Engineer: What surface of the target does this binder cover?

Analyst: The target is a bacterial branched-chain amino acid aminotransferase, and the 72-residue minibinder covers a mix of helices and loops bearing both hydrophobic and charged side chains. All structures and outcomes here come from computed models, with nothing measured.

Engineer: The target sequence is: MWSGPRNMSTTMMRSFGARADCVAVDEPFYAAWLVAAGETHPMQAEILASQPADPAEVAEALLAPLPAGKTVQYQKQMTHHMPEDFPLEWAAHCEHAFLIRHPARVISSYVRKMDEVSLEAIGFPQQARLFDAMKALKSKAPPVVDSDRILADPATVLEHLCTAVGISWDANMLSWTPGPKSEDGAWAPHWYDAVWRSEGFGAEAGPLPTLTGEAARIEKEALPIYERLLEYHV

The starting binder, our first baseline, is: METLGERMIPVAFKEMYEYIEENPNASKEELKAKINETEKALWMIVQDDNPGEDALVIMFKERMDEYVDEHY

Predicted structure:
């Protein structure tokens, strides 16, 4: 599953992870992307200790046999972690789906957390590039799912998505236990209790936010990409 | 399963306390700048629009600002 920033990718990972037959992998190319980008990151040493930083090594790990009783691997993939020079041969062995969100919602969420916004920062060009690359690699268009349509009817959209990627429908995908607790720190009991716990899909999305100035200009640039990918919705 | 963002919150706290210990002559302003740099990095890790993950980054900043305000 490929997503840009400020979407519902954690919710989708928890939904698929609620399947008895599924293992989830979270952002497997993050460390490789940090090294390739040459960015300095305060927590970089710990990230590099937790994940392989060679994109070829990451790809090999993604194709490894699944644990006993597991038949599905769900990969939570961020489109900006895949620069054009990373190998995609491993992706031929996977089914692909694209999680999209209306750019007004993405930008509104992004600018609350970040000082600056750009078309590149909100990941729409990268989604279009990877969609076209996976379409070419698989000789078929990957399914697209929209966050607003998922929230409006999660059972129907998820059933169609499962069919499109060749797995059976599982009603356990509609609800899950709250996220795991990390118990190995002096701070774990105090700050885990402040975490908002999701057990299912949220309410339908409200009206689109109204953007102004540079944010509205970036929305206008992103809209053609969003509308094109939306044509492939399950 | 924990997200990458959820895993990095304890790391962010550890690195802040190590930074404070390694820089005993740092000013209040220098420590606040390091907290803001680390918060920005956490927002780059927490890429999802998720209230639970967002609350963890907010808590990190509030706790570290409070610690620096009390001790510096």
């Amino acid at each position: 599953m490929w997503s840009g920033p400020r979407n519902m990718s954690t919710t989708m990972m928890r939904s698929f992870g609620a399947r008895a037959d599924c293992v989830a992998v979270d952002e497997p190319f993050y460390a490789a992307w940090l090294v390739a980008a040459g960015e300095t990151h305060p927590m970089q040493a710990e990230i590099l200790a937790s994940q392989p930083a060679d994109p070829a090594e990451v790809a090999e790990a993604l194709l490894a046999p699944l644990p006993a009783g597991k038949t599905v691997q769900y990969q939570k993939q961020m489109t900006h972690h895949m620069p054009e020079d990373f190998p995609l041969e491993w992706a031929a062995h996977c089914e692909h789906a694209f999680l999209i969100r209306h750019p007004a919602r993405v930008i509104s969420s992004y600018v609350r957390k970040m000082d600056e916004v750009s078309l590149e920062a909100i990941g729409f060009p990268q989604q279009a590039r990877l969609f076209d690359a996976m379409k070419a690699l698989k000789s078929k268009a990957p399914p697209v799912v929209d966050s607003d349509r998922i929230l409006a009817d999660p059972a129907t959209v998820l059933e169609h998505l499962c069919t499109a990627v060749g797995i059976s429908w599982d009603a356990n995908m509609l609800s899950w236990t709250p996220g795991p607790k990390s118990e190995d720190g002096a701070w774990a009991p105090h700050w885990y209790d402040a975490v908002w716990r999701s057990e299912g899909f949220g309410a339908e999305a409200g009206p689109l936010p109204t953007l102004t100035g540079e944010a509205a200009r970036i929305e206008k640039e992103a809209l053609p990409i969003y509308e094109r990918l939306l044509e492939y919705h399950v | 399963m924990e997200t990458l963002g959820e895993r990095m919150i304890p790391v962010a706290f550890k690195e802040m306390y190590e930074y404070i210990e390694e820089n005993p002559n740092a000013s209040k302003e220098e420590l606040k700048a390091k907290i803001n740099e680390t918060e920005k990095a956490l927002w780059m890790i927490v890429q999802d629009d998720n209230p639970g993950e967002d609350a963890l980054v907010i808590m990190f900043k509030e706790r570290m600002d409070e610690y620096v305000d009390e001790h510096y």

Does Glu2Ser + Ala41Ser enhance binding?

Analyst: No, it reduces predicted binding. Binder position 2 shifts from target Pro180 to Lys181. Ser41 gains a backbone hydrogen bond to target His41, but binder Ile45 loses its packing on target Tyr30. Neither swap can be blamed separately.

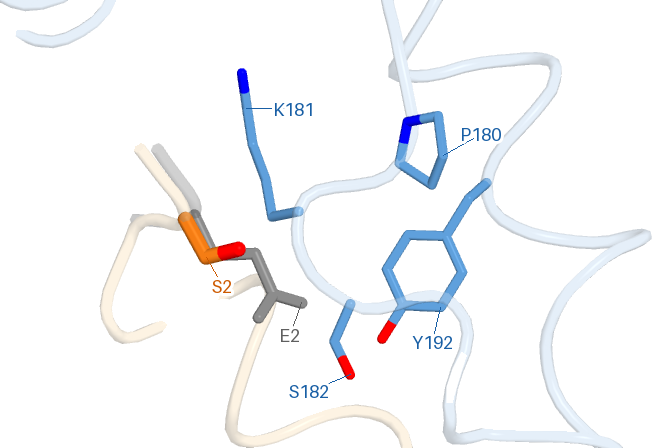
Glu2Ser near target Pro180 and Lys181, with the old side chain gray, the new one orange and target residues blue. Here and below, any dashes link polar atoms that lie close in one sampled model; some don't hold up in repeat predictions, and the text doesn't count them.

Engineer: Is the effect of Glu2Gln + Pro51Glu positive, negative or null?

Analyst: Positive in the prediction, making this the baseline. Gln2 keeps the contact with target Pro180, while loop position 51 largely leaves target Trp196. Binder Thr38 and Met44 gain packing on target Pro42 and Trp33, so the benefit may be indirect.

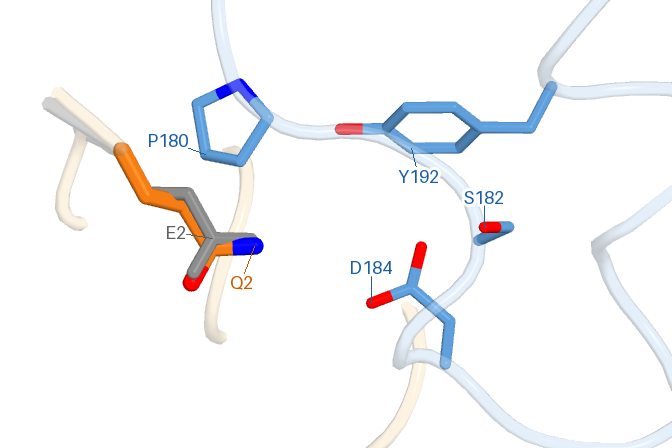
Glu2Gln near target Pro180, Ser182 and Asp184.

Engineer: Which direction does affinity move with Thr38Ser?

Analyst: Downward, as modelled. Thr38, in the binder's second helix, rests on target Pro42, whereas serine only grazes Pro42 and Met43. Losing the methyl group probably loosens this nonpolar contact.

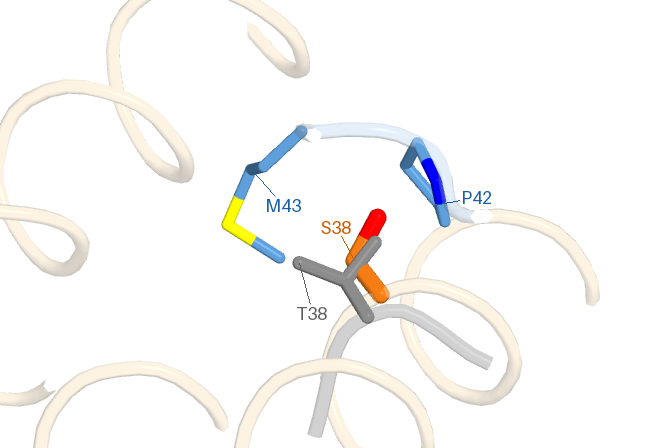
Thr38Ser beside target Pro42 and Met43.

Engineer: Characterise the effect of Lys14Arg.

Analyst: Favourable: predicted binding improves, and the baseline takes on Arg14. The lysine, in the binder's first helix, has no steady partner, while arginine forms a salt bridge with target Glu46, perhaps helped by its longer reach. Binder Lys40 also pairs with target Asp115.

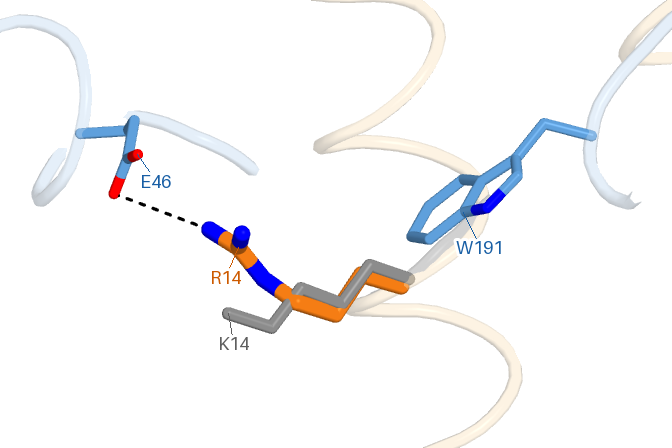
Lys14Arg with target Glu46 and Trp191.

Engineer: Should I expect Val11Arg + Leu42Ser to boost binding?

Analyst: No, expect a steep decline, with no reliable bound pose. Both original residues pack on target Met43, and Val11 also touches target Glu46. A bulky charge and a small polar group plausibly disrupt that hydrophobic cluster.

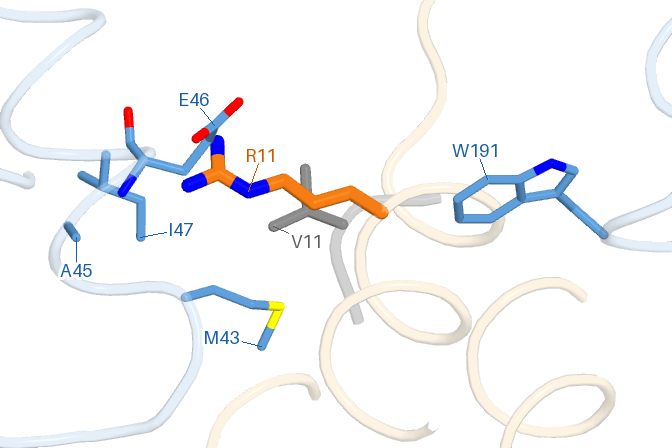
Val11Arg, laid onto the earlier design's pose, near target Met43, Glu46 and Ile47.

Engineer: Does Met8Arg + Thr38Met enhance binding?

Analyst: No, predicted binding falls sharply, and again the binder cannot be placed confidently. Binder Met8 lies against target Met43, Glu46 and Ile47, and Thr38 against target Pro42. Burying a charge or crowding the proline could each be responsible.

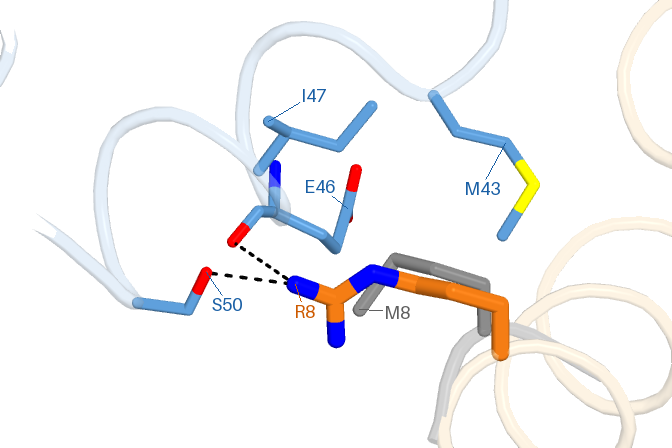
Met8Arg near target Met43, Glu46 and Ile47.

Engineer: Is Leu4Tyr + Glu37Gln positive, negative or null?

Analyst: Strongly negative in the model. Binder Leu4 packs on target Glu27 and Tyr30. Tyrosine keeps the backbone hydrogen bond to target Asp26 but trades that packing for a hydrogen bond to target Ser50. Gln37 still touches target Pro42, so I suspect the larger ring fits poorly, though the swaps are not separated.

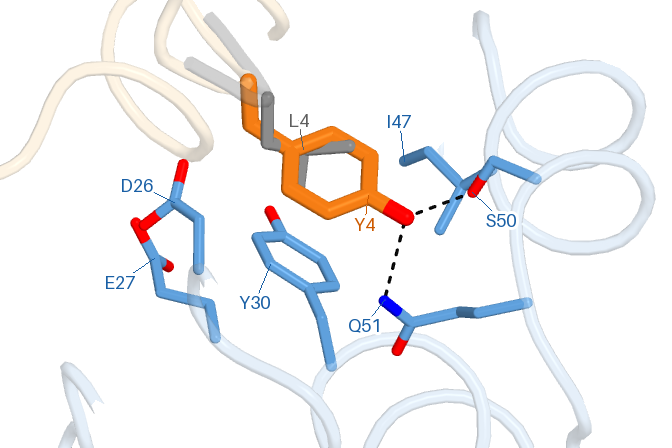
Leu4Tyr among target Asp26, Glu27, Tyr30 and Ser50.

Engineer: Which way does affinity go with Arg14Tyr + Glu15Asp?

Analyst: Far downward, by prediction. Tyr14 gives up the salt bridge to target Glu46 and merely brushes target Trp187. Binder Glu15 packs on target Met43 and hydrogen bonds to its backbone. The shorter aspartate does neither and sits near Glu46, where like charges may repel.

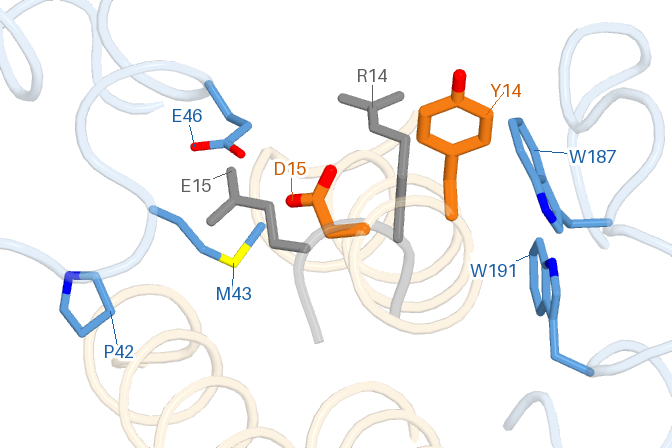
Arg14Tyr + Glu15Asp near target Met43, Glu46 and Trp187.

Engineer: How would you characterise Glu15His?

Analyst: Very unfavourable: modelled binding suffers badly. Histidine still touches target Met43, but the hydrogen bond moves to the backbone of target Pro42, which binder Thr38 stops contacting. Together with the aspartate variant, this suggests glutamate has the length and hydrogen-bond geometry this site needs.

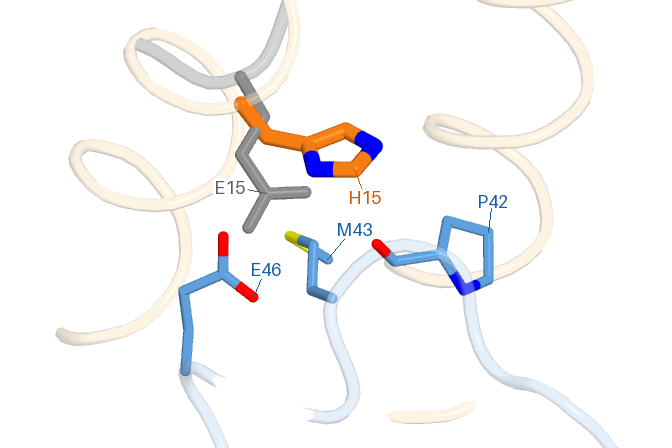
Glu15His beside target Pro42, Met43 and Glu46.

Engineer: Should I expect a boost from Met1Asp + Leu4Glu?

Analyst: No, expect a large decline, without a trustworthy pose. Binder Met1 lies along target Ala24, Val25 and Asp26, and Leu4 against target Glu27 and Tyr30. Two carboxylates probably sacrifice hydrophobic packing while adding repulsion on an already acidic patch.

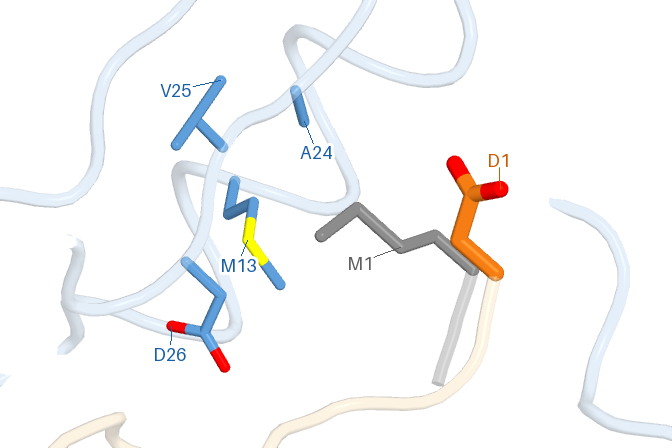
Met1Asp, laid onto the earlier design's pose, near target Ala24, Val25 and Asp26.

Engineer: Does Met44Ala + Arg63Lys enhance binding?

Analyst: No, it greatly reduces predicted binding. Binder Met44 packs on target Trp33, whereas alanine hardly reaches target Tyr30. Position 63 has little contact with either side chain, so lost packing at 44 is the likelier, though untested, explanation.

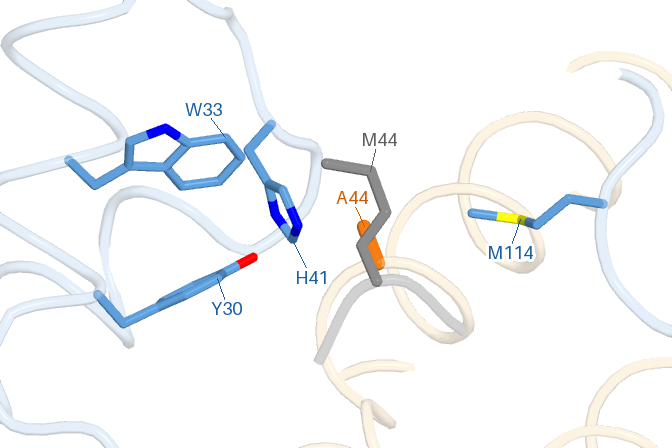
Met44Ala near target Tyr30, Trp33 and His41.

Engineer: Is Thr38Ser + Glu51Pro positive, negative or null?

Analyst: Negative, as computed. Serine again loosens the contact with target Pro42, and neither residue at binder position 51 has a steady partner. The binder's Lys40 also loses its salt bridge to target Asp115. Since Thr38Ser scored poorly alone, proline's share is unclear.

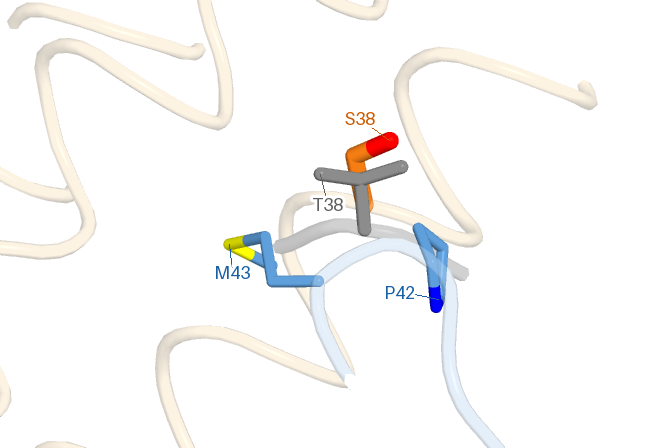
Thr38Ser next to target Pro42 and Met43.

Engineer: Which direction does affinity move with Thr38Ser + Asn50Phe?

Analyst: Upward in the prediction, and both swaps enter the baseline. Asn50, in a binder loop, scarcely touches target Thr10 and Thr11. Phenylalanine packs against target Asn7, Met8, Arg101 and Leu151, apparently filling unused space. Ser38 now maintains contact with target Pro42, but it hurt on its own earlier, so the ring probably supplies the gain.

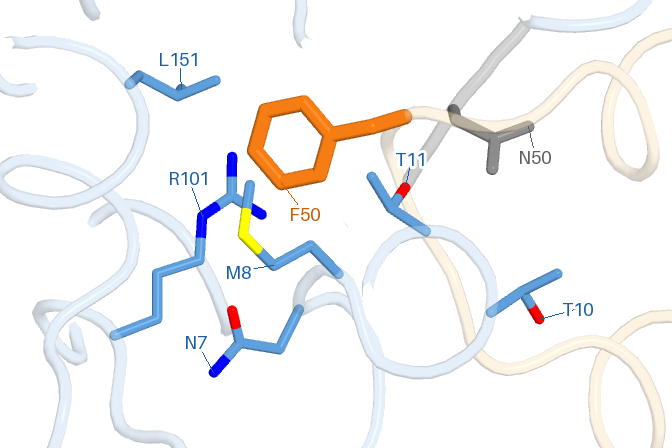
Asn50Phe among target Asn7, Met8, Arg101 and Leu151.

Engineer: Characterise the effect of Ile58Glu.

Analyst: Neutral: predicted binding is essentially unaltered, so the baseline stays. Ile58, in the binder's third helix, has no steady contact, and glutamate adds a salt bridge to target Lys113. That lysine already pairs with binder Asp54, so a second partner may offer little.

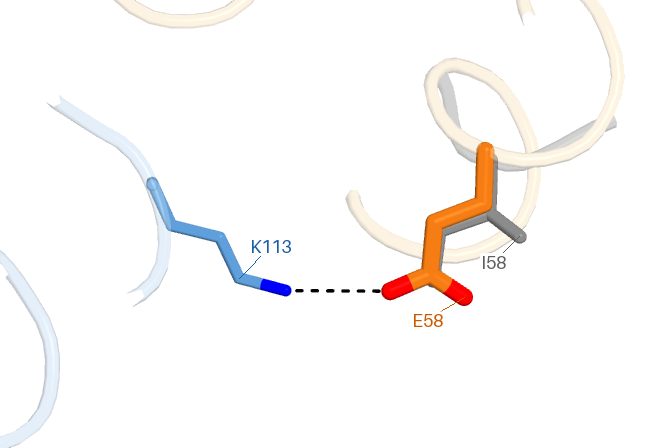
Ile58Glu with target Lys113.

Engineer: Should I expect Glu6Arg + Lys40Thr to boost binding?

Analyst: No, expect a decline. Binder Glu6 bridges target Arg14 and Arg197, while arginine pairs only with target Asp184. Thr40 touches target Met114 but cannot keep the salt bridge to target Asp115. The net loss of charge pairing may explain it.

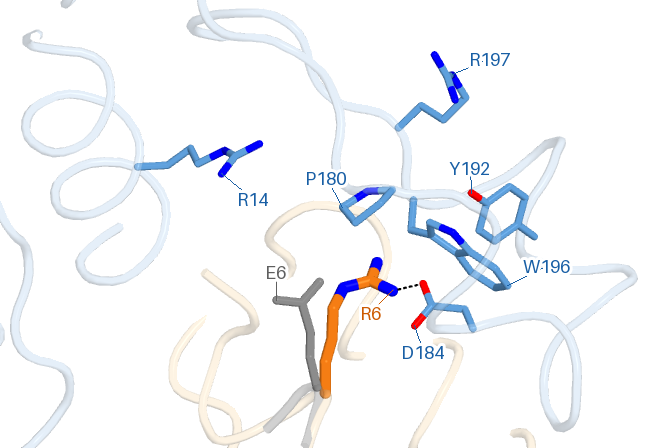
Glu6Arg near target Arg14, Asp184 and Arg197.

Engineer: Does Phe13Trp + Glu37Gln enhance binding?

Analyst: No, modelled binding is about the same, and neither swap is kept. Trp13 preserves phenylalanine's packing on target Trp187 and Trp191 and adds Pro189, while Gln37 stays on target Pro42. Either aromatic seems acceptable. The tolerance of Gln37 here also points to Leu4Tyr as the problem in their shared trial.

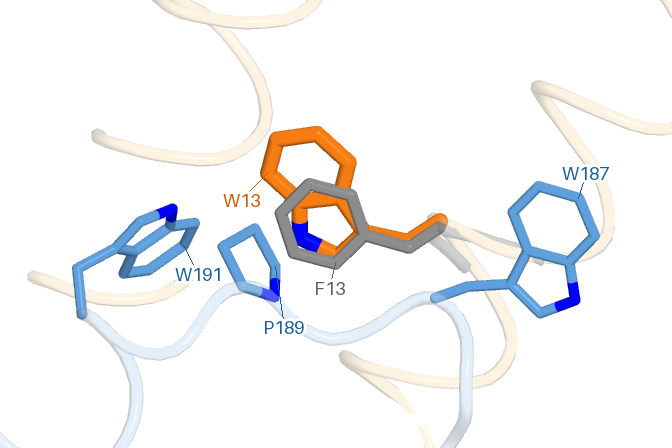
Phe13Trp against target Trp187, Pro189 and Trp191.

Engineer: Is Gln2Ala + Arg14Glu positive, negative or null?

Analyst: Null in the prediction, leaving the baseline in place. Position 2 only skims target Pro180 either way. Glu14 loses arginine's contacts with target Glu46 and Trp187, while binder Glu51 gains a salt bridge to target Arg197. That might compensate, but the contacts don't settle it. Despite its earlier benefit, binder Arg14 looks dispensable here.

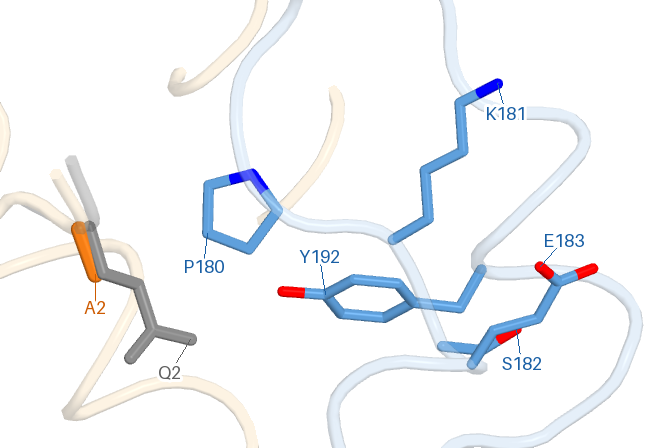
Gln2Ala near target Pro180, Glu183 and Tyr192.

Engineer: Which way does affinity go with Gln2Trp + Ile45His?

Analyst: Downward, as modelled. Trp2 adds packing on target Pro180 and Trp191. However, binder Ile45 nestles among target Tyr30, Met43 and Ile47, and histidine exchanges that for hydrogen bonds to Tyr30 and the Pro42 backbone. Binder Glu15 also loses its hold on target Met43. Polarity may suit this pocket poorly, though either swap could contribute.

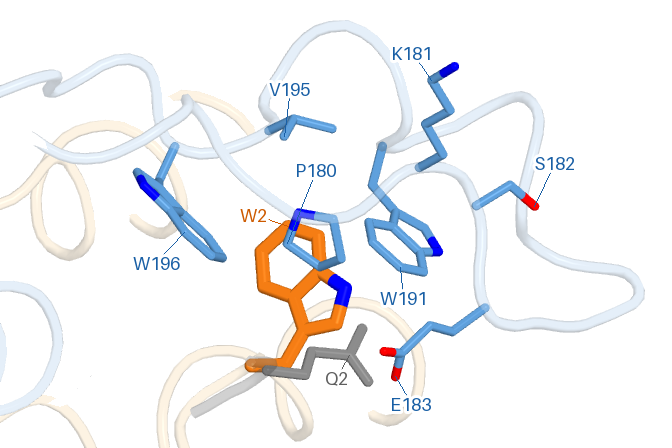
Gln2Trp near target Pro180 and Trp191.

Engineer: Which design comes out best overall?

Analyst: The one carrying Glu2Gln + Lys14Arg + Thr38Ser + Asn50Phe + Pro51Glu. It is predicted to bind far better than the start, with a confidently modelled interface.

Its sequence is: MQTLGERMIPVAFREMYEYIEENPNASKEELKAKINESEKALWMIVQDDFEGEDALVIMFKERMDEYVDEHY

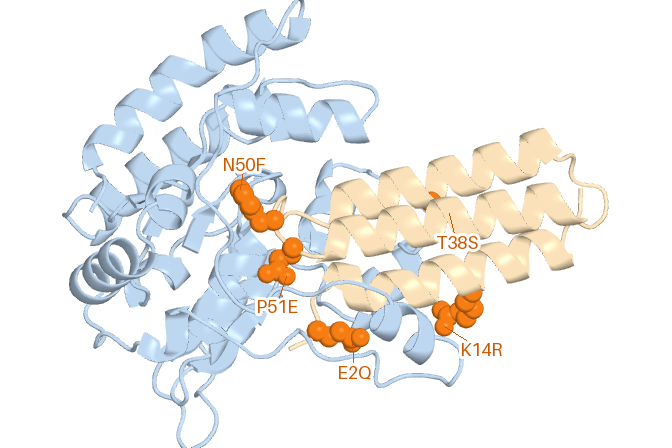
The whole final complex, with the target pale blue, the binder pale orange and side chains that differ from the start as orange spheres.

Engineer: What does this target want from a binder?

Analyst: The predictions favour nonpolar packing around target Tyr30, Trp33, Met43 and Ile47, supplied by binder Leu4, Met8, Val11, Leu42, Met44 and Ile45, with Met1 on target Ala24. Most of that evidence comes from paired swaps. They also favour phenylalanine at 50 against target Met8 and Leu151, an aromatic at 13 against target Trp187 and Trp191, and glutamate at 15 to reach the target Met43 backbone.

Among charges, they favour keeping binder Glu6 opposite target Arg14 and Arg197, and binder Lys40 opposite target Asp115. Arginine at binder position 14 is helpful but apparently optional. The binder's loop from Val46 to Asp49 makes many hydrogen bonds around target Arg6 to Thr11, though no trial alters it.

The models argue against putting charged or polar groups in the hydrophobic cluster, acids at positions 1 and 4, a bulky ring at 4 or a small residue at 44. An added salt bridge or hydrogen bond does not by itself ensure better predicted binding, particularly when it replaces good packing.